The target is a SAM-dependent methyltransferase from Pseudomonadota.

Target sequence: MTDHWQTVYATKSEQDVSWFQDTPTISLELIAVLGLAPEAAIIDVGGGASRLVDHLFDRGHRDLTVLDLSEAALTATRKRLGERAATVDWIVADITEWQPKRSYALWHDRAAFHFLTADSGRLSYRERLTRAVAPGGYAIIGTFASDGPERCSGLPVMRYDTDGLQREFGSEFEMIDSRREIHATPWGAEQRFQFATFRRGH

Starting minibinder sequence: QIKRHKLDVGNVRLNIALVGIDEDGKRVYALEFALRDNPDDDKYWPFLQFGLPVDPNADELDVDMSGFSDEMRELLKQFLAWVKKQ

The predicted pose of the binder on its target:
């Protein structure tokens, strides 16, 4: 099945996900430590249903891109942002097939990379990351932790601890920070996440 | 008022959480469908999640059920009945 993500997000396209999303506190803390200028280019990979873009606007960031496989997920976020959505670059793409046309100072991914359960998909992802993030730039990757759930939205995922993320990204990137997060769902379940911040070498 | 509830039909579970009231006074629920692999399994795997404003006086839900199984449709019928008792 070549487009699991489109099926998941197309099914969710009729939803207003704002009802049960929390502030993305860990992502925002990790981004804040980086001290990025307001004009620094930030891409949120798989961010179609996320409130991260809302908070980045509120914190003064002005060069924002949101990439997601699902046009429907992006439409929901564009509707929430209202007039502010016109200043965001919205990309409907499969990250493993997408060809970056510019560089970013920050590549952020929460819960998108871990859907790539095949080696070829992860290789393609890393190739896009390396092309899209200039030397001295950053990547923040958040996945289900090694003690987290085995599936996300009904689909199998790869789970990672810090060593696992280091193995996936460490050839071109240096891990400079890590953080665990426990996310509580509206239905009372816990989803344990592992985040890592990477910097691309000079 | 019950904030969380669950309903089961066959191998499918609907998890229900009341998450707010919209500006029209409708109760808004976070709904999660989950599936167990076998009837004897205790573990359910979430596969579909959405928010739904509900008018408890309506006879049907405003939801696109395209592609929903018989179990999912029955769960939504039971959900509406449950909401009307709240």

Every structure and every change in binding described here is predicted by computation, not measured.

## Mutant 1

What happens when the binder takes p.Asn15Asp and p.Asp22Glu in strand 2, together with p.Phe47Val in strand 4?

Prediction: Modelled affinity falls sharply, and the starting design remains the parent. In the parent, Asn15 rests against target Trp187 and forms a backbone hydrogen bond with it, Phe47 grazes target Ser153 and Gly154, and Asp22 makes no lasting contact. The mutant cannot be placed reliably, and no single substitution can be blamed.

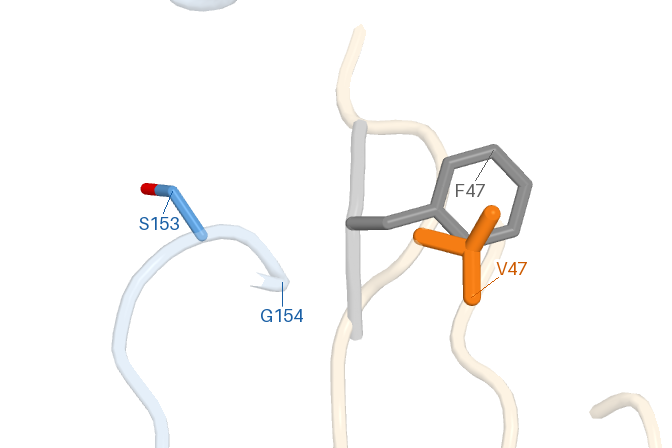
Binder p.Phe47Val is overlaid on the parent's pose near target Ser153 and Gly154, with the old side chain gray, the new one orange and target residues blue. Dashes in these pictures mark polar contacts in a single prediction; the text follows the consensus of the predictions, so the two can differ.

## Mutant 2

How does p.Glu32Gly, in strand 3, affect binding?

Prediction: The substitution is predicted to be harmful and is dropped. Binder Glu32 lies against target Trp187, whereas the glycine mutant has no convincing bound arrangement. Removing the side chain probably costs that contact and may loosen the strand.

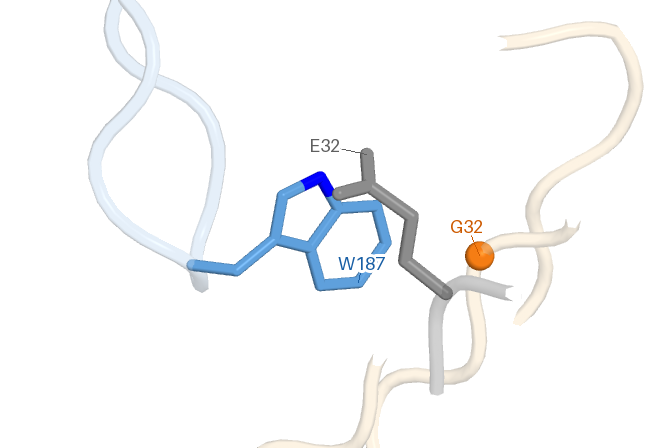
Binder p.Glu32Gly is shown beside target Trp187.

## Mutant 3

What does adding a negative charge to strand 4 with p.Gln49Glu do?

Prediction: The mutant is predicted to bind more tightly and becomes the parent. Glutamate leans on target Trp187 just as glutamine does, and binder Leu35 gains a contact with target His4. The similar shape preserves the packing, but these contacts do not explain why the charge helps.

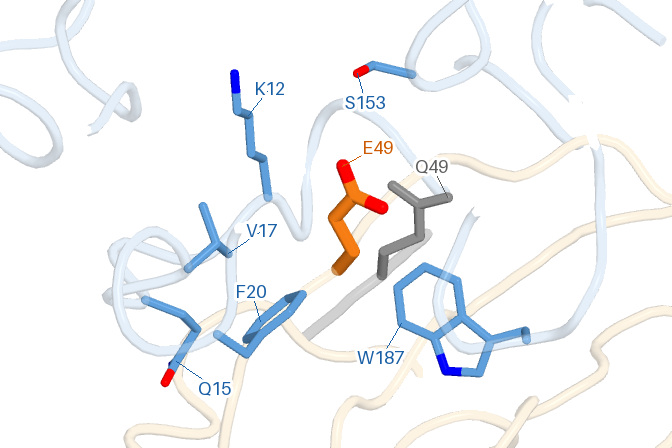
Binder p.Gln49Glu is shown among target Lys12, Gln15, Val17, Phe20, Ser153 and Trp187.

## Mutant 4

How does the binder fare with p.Trp45Val in strand 4?

Prediction: It is predicted to bind far more weakly, so the parent stays. The broad ring of binder Trp45 covers target Glu150 and Arg151. Valine is probably too short to reach across these long side chains, and no dependable complex emerges.

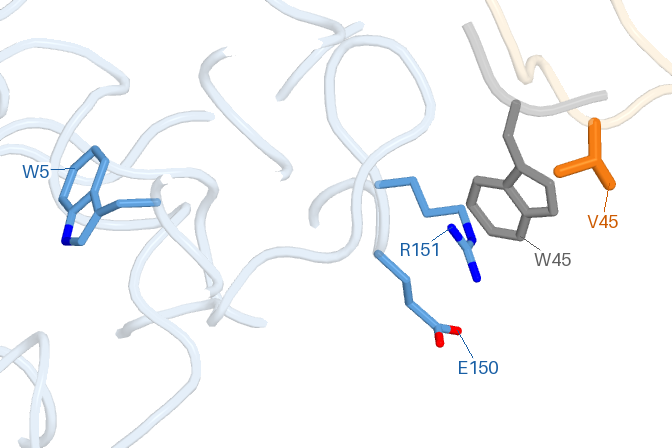
Binder p.Trp45Val appears with target Trp5, Glu150 and Arg151.

## Mutant 5

What follows from combining p.Val19Trp in strand 2 with p.Pro46Asn and p.Phe47Gln in strand 4?

Prediction: Computed affinity falls, and the set is discarded. The binder docks differently. Its residue 19 trades faint contact with target Phe20 and Pro186 for packing and a hydrogen bond with target Asp16. Its residue 46 shifts a backbone hydrogen bond from target Gly154 to Glu190 and also engages target Thr185 and Gln191. Its residue 47 leaves target Trp5 and Val8 and only brushes Arg151. The new contacts apparently do not make up for those lost.

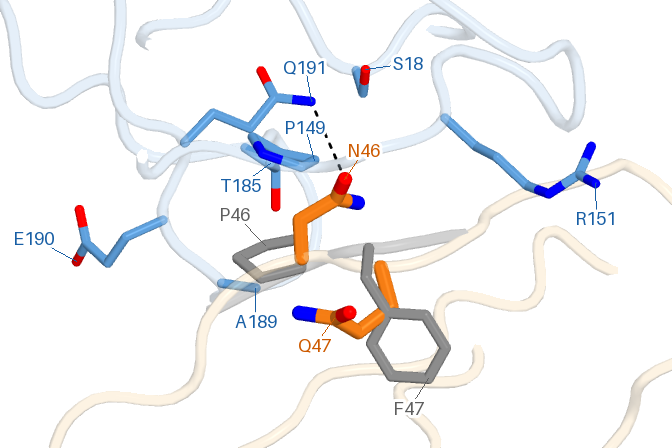
Binder p.Pro46Asn and p.Phe47Gln appear near target Arg151, Thr185, Glu190 and Gln191, with the parent overlaid on the new pose.

## Mutant 6

Does p.Leu31Phe, in strand 3, alter binding?

Prediction: It is predicted to be harmless, leaving affinity about the same, and is not kept. Either side chain only skims target Trp187, so the ring adds little directly. Elsewhere, binder Phe47 loses touch with target Trp5.

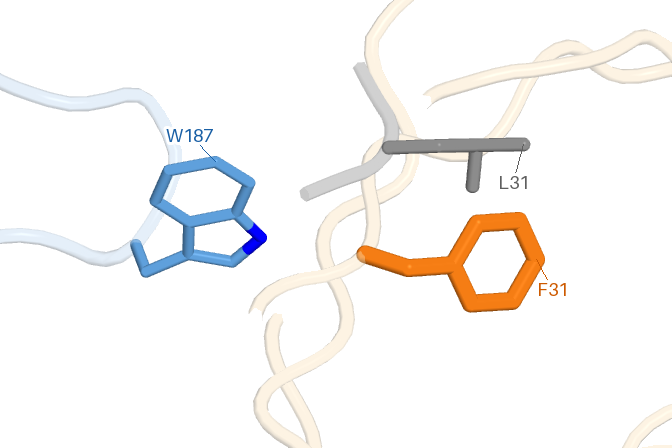
Binder p.Leu31Phe is drawn with target Trp187.

## Mutant 7

What is the effect of p.Phe68Arg in a binder loop?

Prediction: Expected affinity falls steeply, and the parent is retained. Phenylalanine lightly touches target Thr11, and arginine lightly touches target Thr7. The binder also shifts, separating its Ala30, Leu35 and Phe47 from target Phe20, His4 and Trp5, respectively. The ring may help position the binder in a way that a flexible, charged side chain cannot.

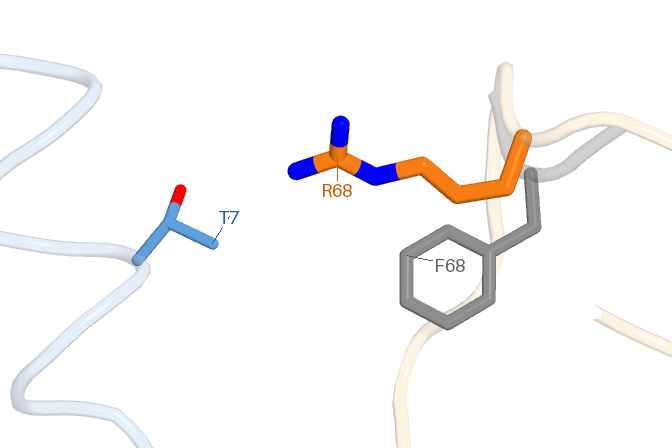
Binder p.Phe68Arg appears near target Thr7, with the parent overlaid on the new pose.

## Mutant 8

What does an aromatic ring in strand 3, through p.Glu32Tyr, do?

Prediction: It is predicted to be very harmful, so binder Glu32 stays. Glutamate sits against target Trp187, while the tyrosine mutant finds no trustworthy placement. Since glycine also fares poorly, this spot may need a side chain long enough to reach but slimmer than a ring, or the charge itself may matter.

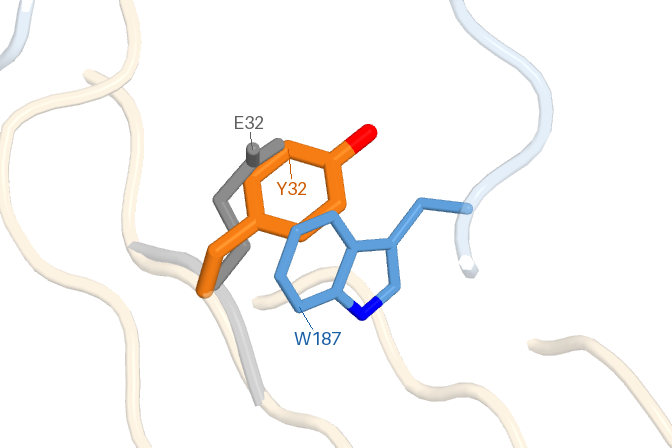
Binder p.Glu32Tyr is overlaid on the parent's pose beside target Trp187.

## Mutant 9

How do p.Arg4Lys, p.Val28Ile and p.Trp45Ile, in strands 1, 3 and 4, act together?

Prediction: The mutant is predicted to bind much more weakly and is set aside. In the parent, Arg4 hydrogen-bonds to the backbone of target Pro186 and lies along Trp187, Val28 meets target Trp19, and Trp45 covers target Glu150 and Arg151. The mutant's position is uncertain. Losing the ring at binder position 45 is a plausible cause, as in mutant 4, but is not isolated here.

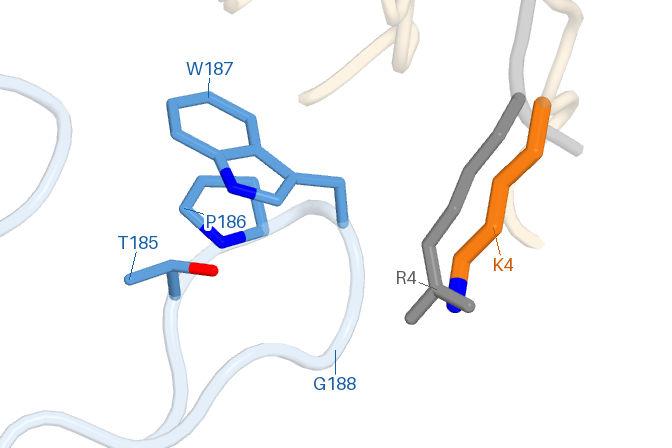
Binder p.Arg4Lys is shown with target Thr185, Pro186, Trp187 and Gly188.

## Mutant 10

What comes of p.Trp45Tyr in strand 4?

Prediction: Modelled affinity rises, and the substitution is carried forward. Tyrosine keeps the packing against target Glu150 and Arg151 and adds a hydrogen bond to Glu150, which also gains a salt bridge with binder Lys43. This charged patch seems to suit a flat ring with a polar tip, which neither valine nor isoleucine supplies.

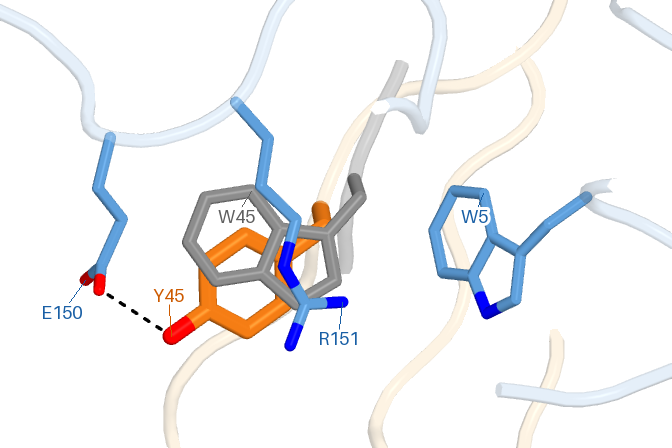
Binder p.Trp45Tyr appears with target Trp5, Glu150 and Arg151.

## Mutant 11

With Tyr45 now in the parent, what does p.Leu31Phe in strand 3 do?

Prediction: This time it is predicted to be helpful and joins the parent. Binder residue 31 still makes only glancing contact with target Trp187, but binder Glu49 gains a salt bridge with target Lys12 and packing against Phe20. The benefit looks indirect, and comparison with mutant 6 suggests that it depends on the surrounding sequence.

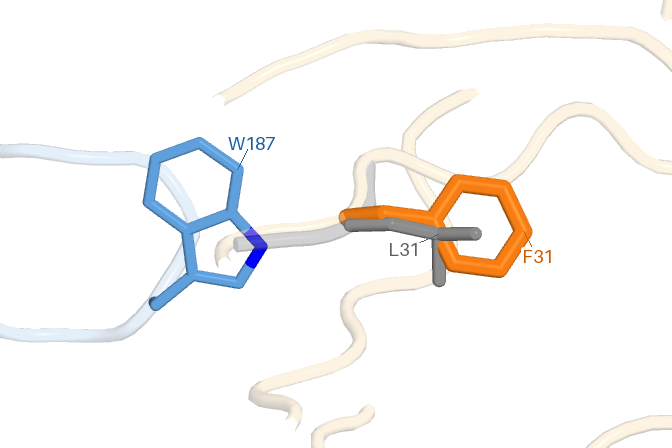
Binder p.Leu31Phe is shown next to target Trp187.

## Mutant 12

What results from p.Arg4Phe, p.Ile16Val and p.Gly51Phe, in strands 1, 2 and 4?

Prediction: The trio is predicted to be highly harmful and is not adopted. The parent's Arg4 hydrogen-bonds to the backbone of target Pro186 and contacts Trp187 and Gly188, its Ile16 grazes target Trp187, and its Gly51 pairs backbone to backbone with target Asp16. No reliable complex is found for the mutant. Phenylalanine cannot replace arginine's hydrogen bond and may crowd the glycine site, though these effects cannot be separated.

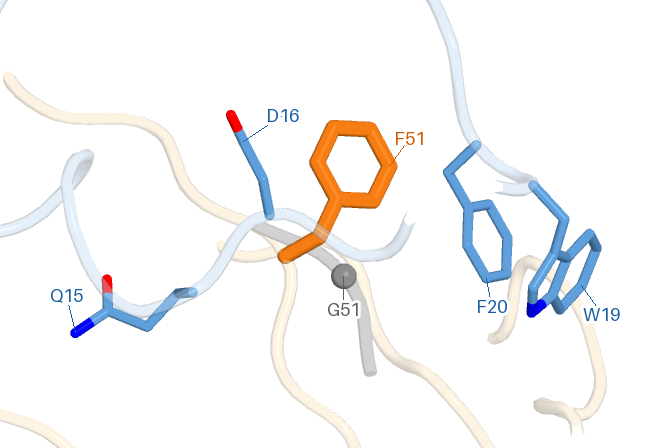
Binder p.Gly51Phe is drawn among target Gln15, Asp16, Trp19 and Phe20.

## Mutant 13

How does binding respond to p.Val28Ile in strand 3, p.Leu48Met in strand 4 and p.Asp64Asn in a loop?

Prediction: Computed affinity rises, and all three pass into the parent. Binder residue 28 keeps its contact with target Trp19, while binder residue 48 stays on target Thr11 and exchanges Lys12 for Gln15. Binder Asp64 sits near the like charge of target Glu14, whereas asparagine hydrogen-bonds to that glutamate and keeps the backbone hydrogen bond to target Gln15. Binder Ala17 also reaches target Trp187. Relief of repulsion is a likely contributor, but the credit belongs to the set.

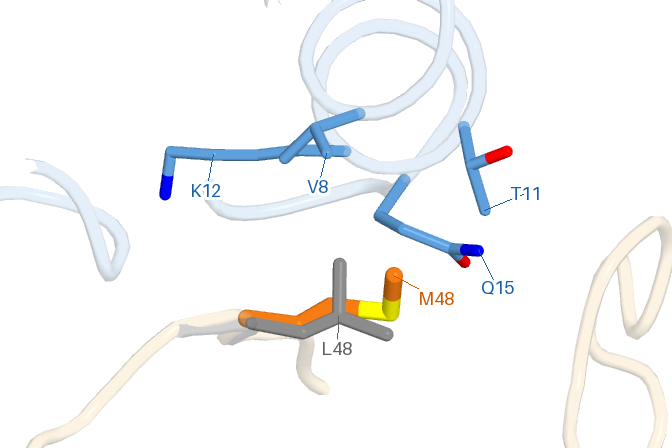
Binder p.Leu48Met is shown with target Val8, Thr11, Lys12 and Gln15.

## Mutant 14

What happens with p.Asn15Val in strand 2?

Prediction: The mutant is predicted to bind far more weakly, and the parent stands. Binder Asn15 nestles against target Trp187 and makes a backbone hydrogen bond with it, but with valine the binder has no well-defined placement. A branched, nonpolar side chain may disturb that close fit. Mutant 1 also replaces this asparagine, consistent with a specific need for it.

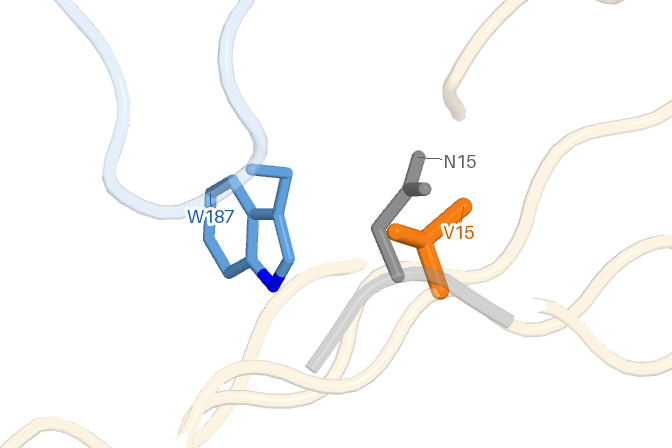
Binder p.Asn15Val appears beside target Trp187.

## Mutant 15

What is the combined effect of p.Ala30Met in strand 3 with p.Glu49Trp and p.Gly51Met in strand 4?

Prediction: Expected affinity falls a long way, and none is kept. The parent's Ala30 fits against target Phe20, Pro186 and Trp187, with a backbone hydrogen bond to the last. Its Glu49 forms a salt bridge with target Lys12 and touches Trp187, and its Gly51 hydrogen-bonds to the backbone of target Asp16. The mutant cannot be docked with confidence, perhaps because all three residues grow and the charge pair disappears.

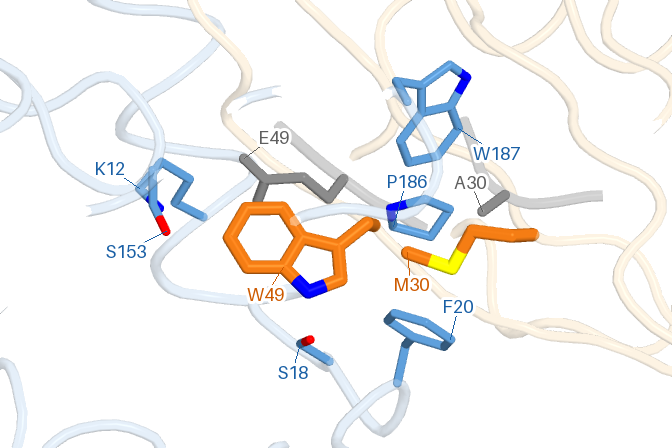
Binder p.Glu49Trp and p.Ala30Met are drawn near target Lys12, Phe20, Pro186 and Trp187.

## Mutant 16

How does the binder fare with p.Phe31Tyr in strand 3, p.Glu49Tyr in strand 4 and p.Phe68Tyr in a loop?

Prediction: Together they are predicted to be very harmful, leaving the parent unchanged. Its Phe31 brushes target Trp187, its Glu49 engages target Lys12 and Trp187, and its Phe68 rests on target Thr11. No credible bound structure emerges for the mutant. Loss of the salt bridge may contribute, as may the hydroxyls added to two nonpolar rings.

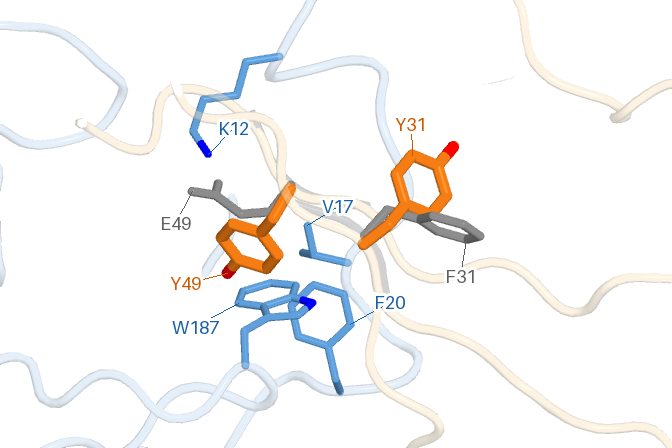
Binder p.Glu49Tyr and p.Phe31Tyr are overlaid on the parent's pose near target Lys12, Val17, Phe20 and Trp187.

## What the predictions favor

The best design is mutant 13, which carries p.Val28Ile, p.Leu31Phe, p.Trp45Tyr, p.Leu48Met, p.Gln49Glu and p.Asp64Asn. It is predicted to bind far more tightly than the starting design, with a confidently modelled interface.

Final sequence: QIKRHKLDVGNVRLNIALVGIDEDGKRIYAFEFALRDNPDDDKYYPFMEFGLPVDPNADELDVNMSGFSDEMRELLKQFLAWVKKQ

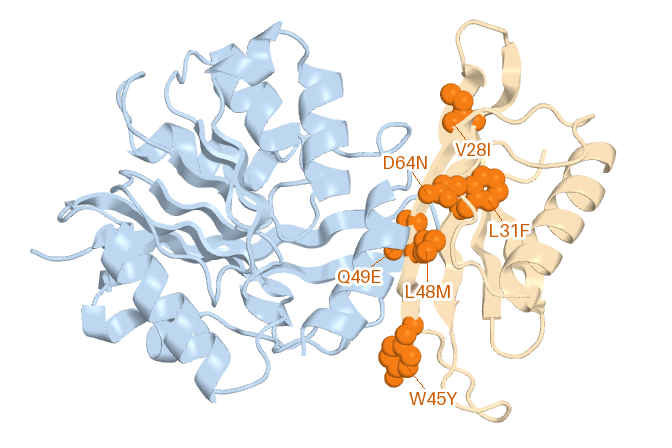
The whole final complex shows the target in pale blue and the binder in pale orange, with side chains that differ from the start as orange spheres.

The predictions favor a binder that surrounds target Trp187 with its Arg4, Asn15, Ala17, Ala30, Glu32 and Glu49, a mix of small residues and slender polar ones. Binder Pro46 and Gly51 add backbone hydrogen bonds to target Gly154 and Asp16.

Around this center, they favor matching the target's charges. Target Glu150 and Arg151 suit an aromatic residue at binder position 45, with tyrosine the best tried, supported by salt bridges from binder Lys43 and Asp37. Target Lys12 pairs with binder Glu49. Neutral binder Asn64 beside target Glu14 is favored as part of a set with hydrophobic Ile28 and Met48, which meet target Trp19 and Thr11. Phenylalanine is preferred at binder position 68 and, once Tyr45 is present, at 31.

The substitutions to avoid in the binder are valine at 15, glycine or tyrosine at 32, branched aliphatic residues at 45 and arginine at 68. Replacing its Arg4, Pro46 or Phe47, or adding bulk at 30, 49 or 51, also looks unfavorable, though that evidence comes only from combined substitutions.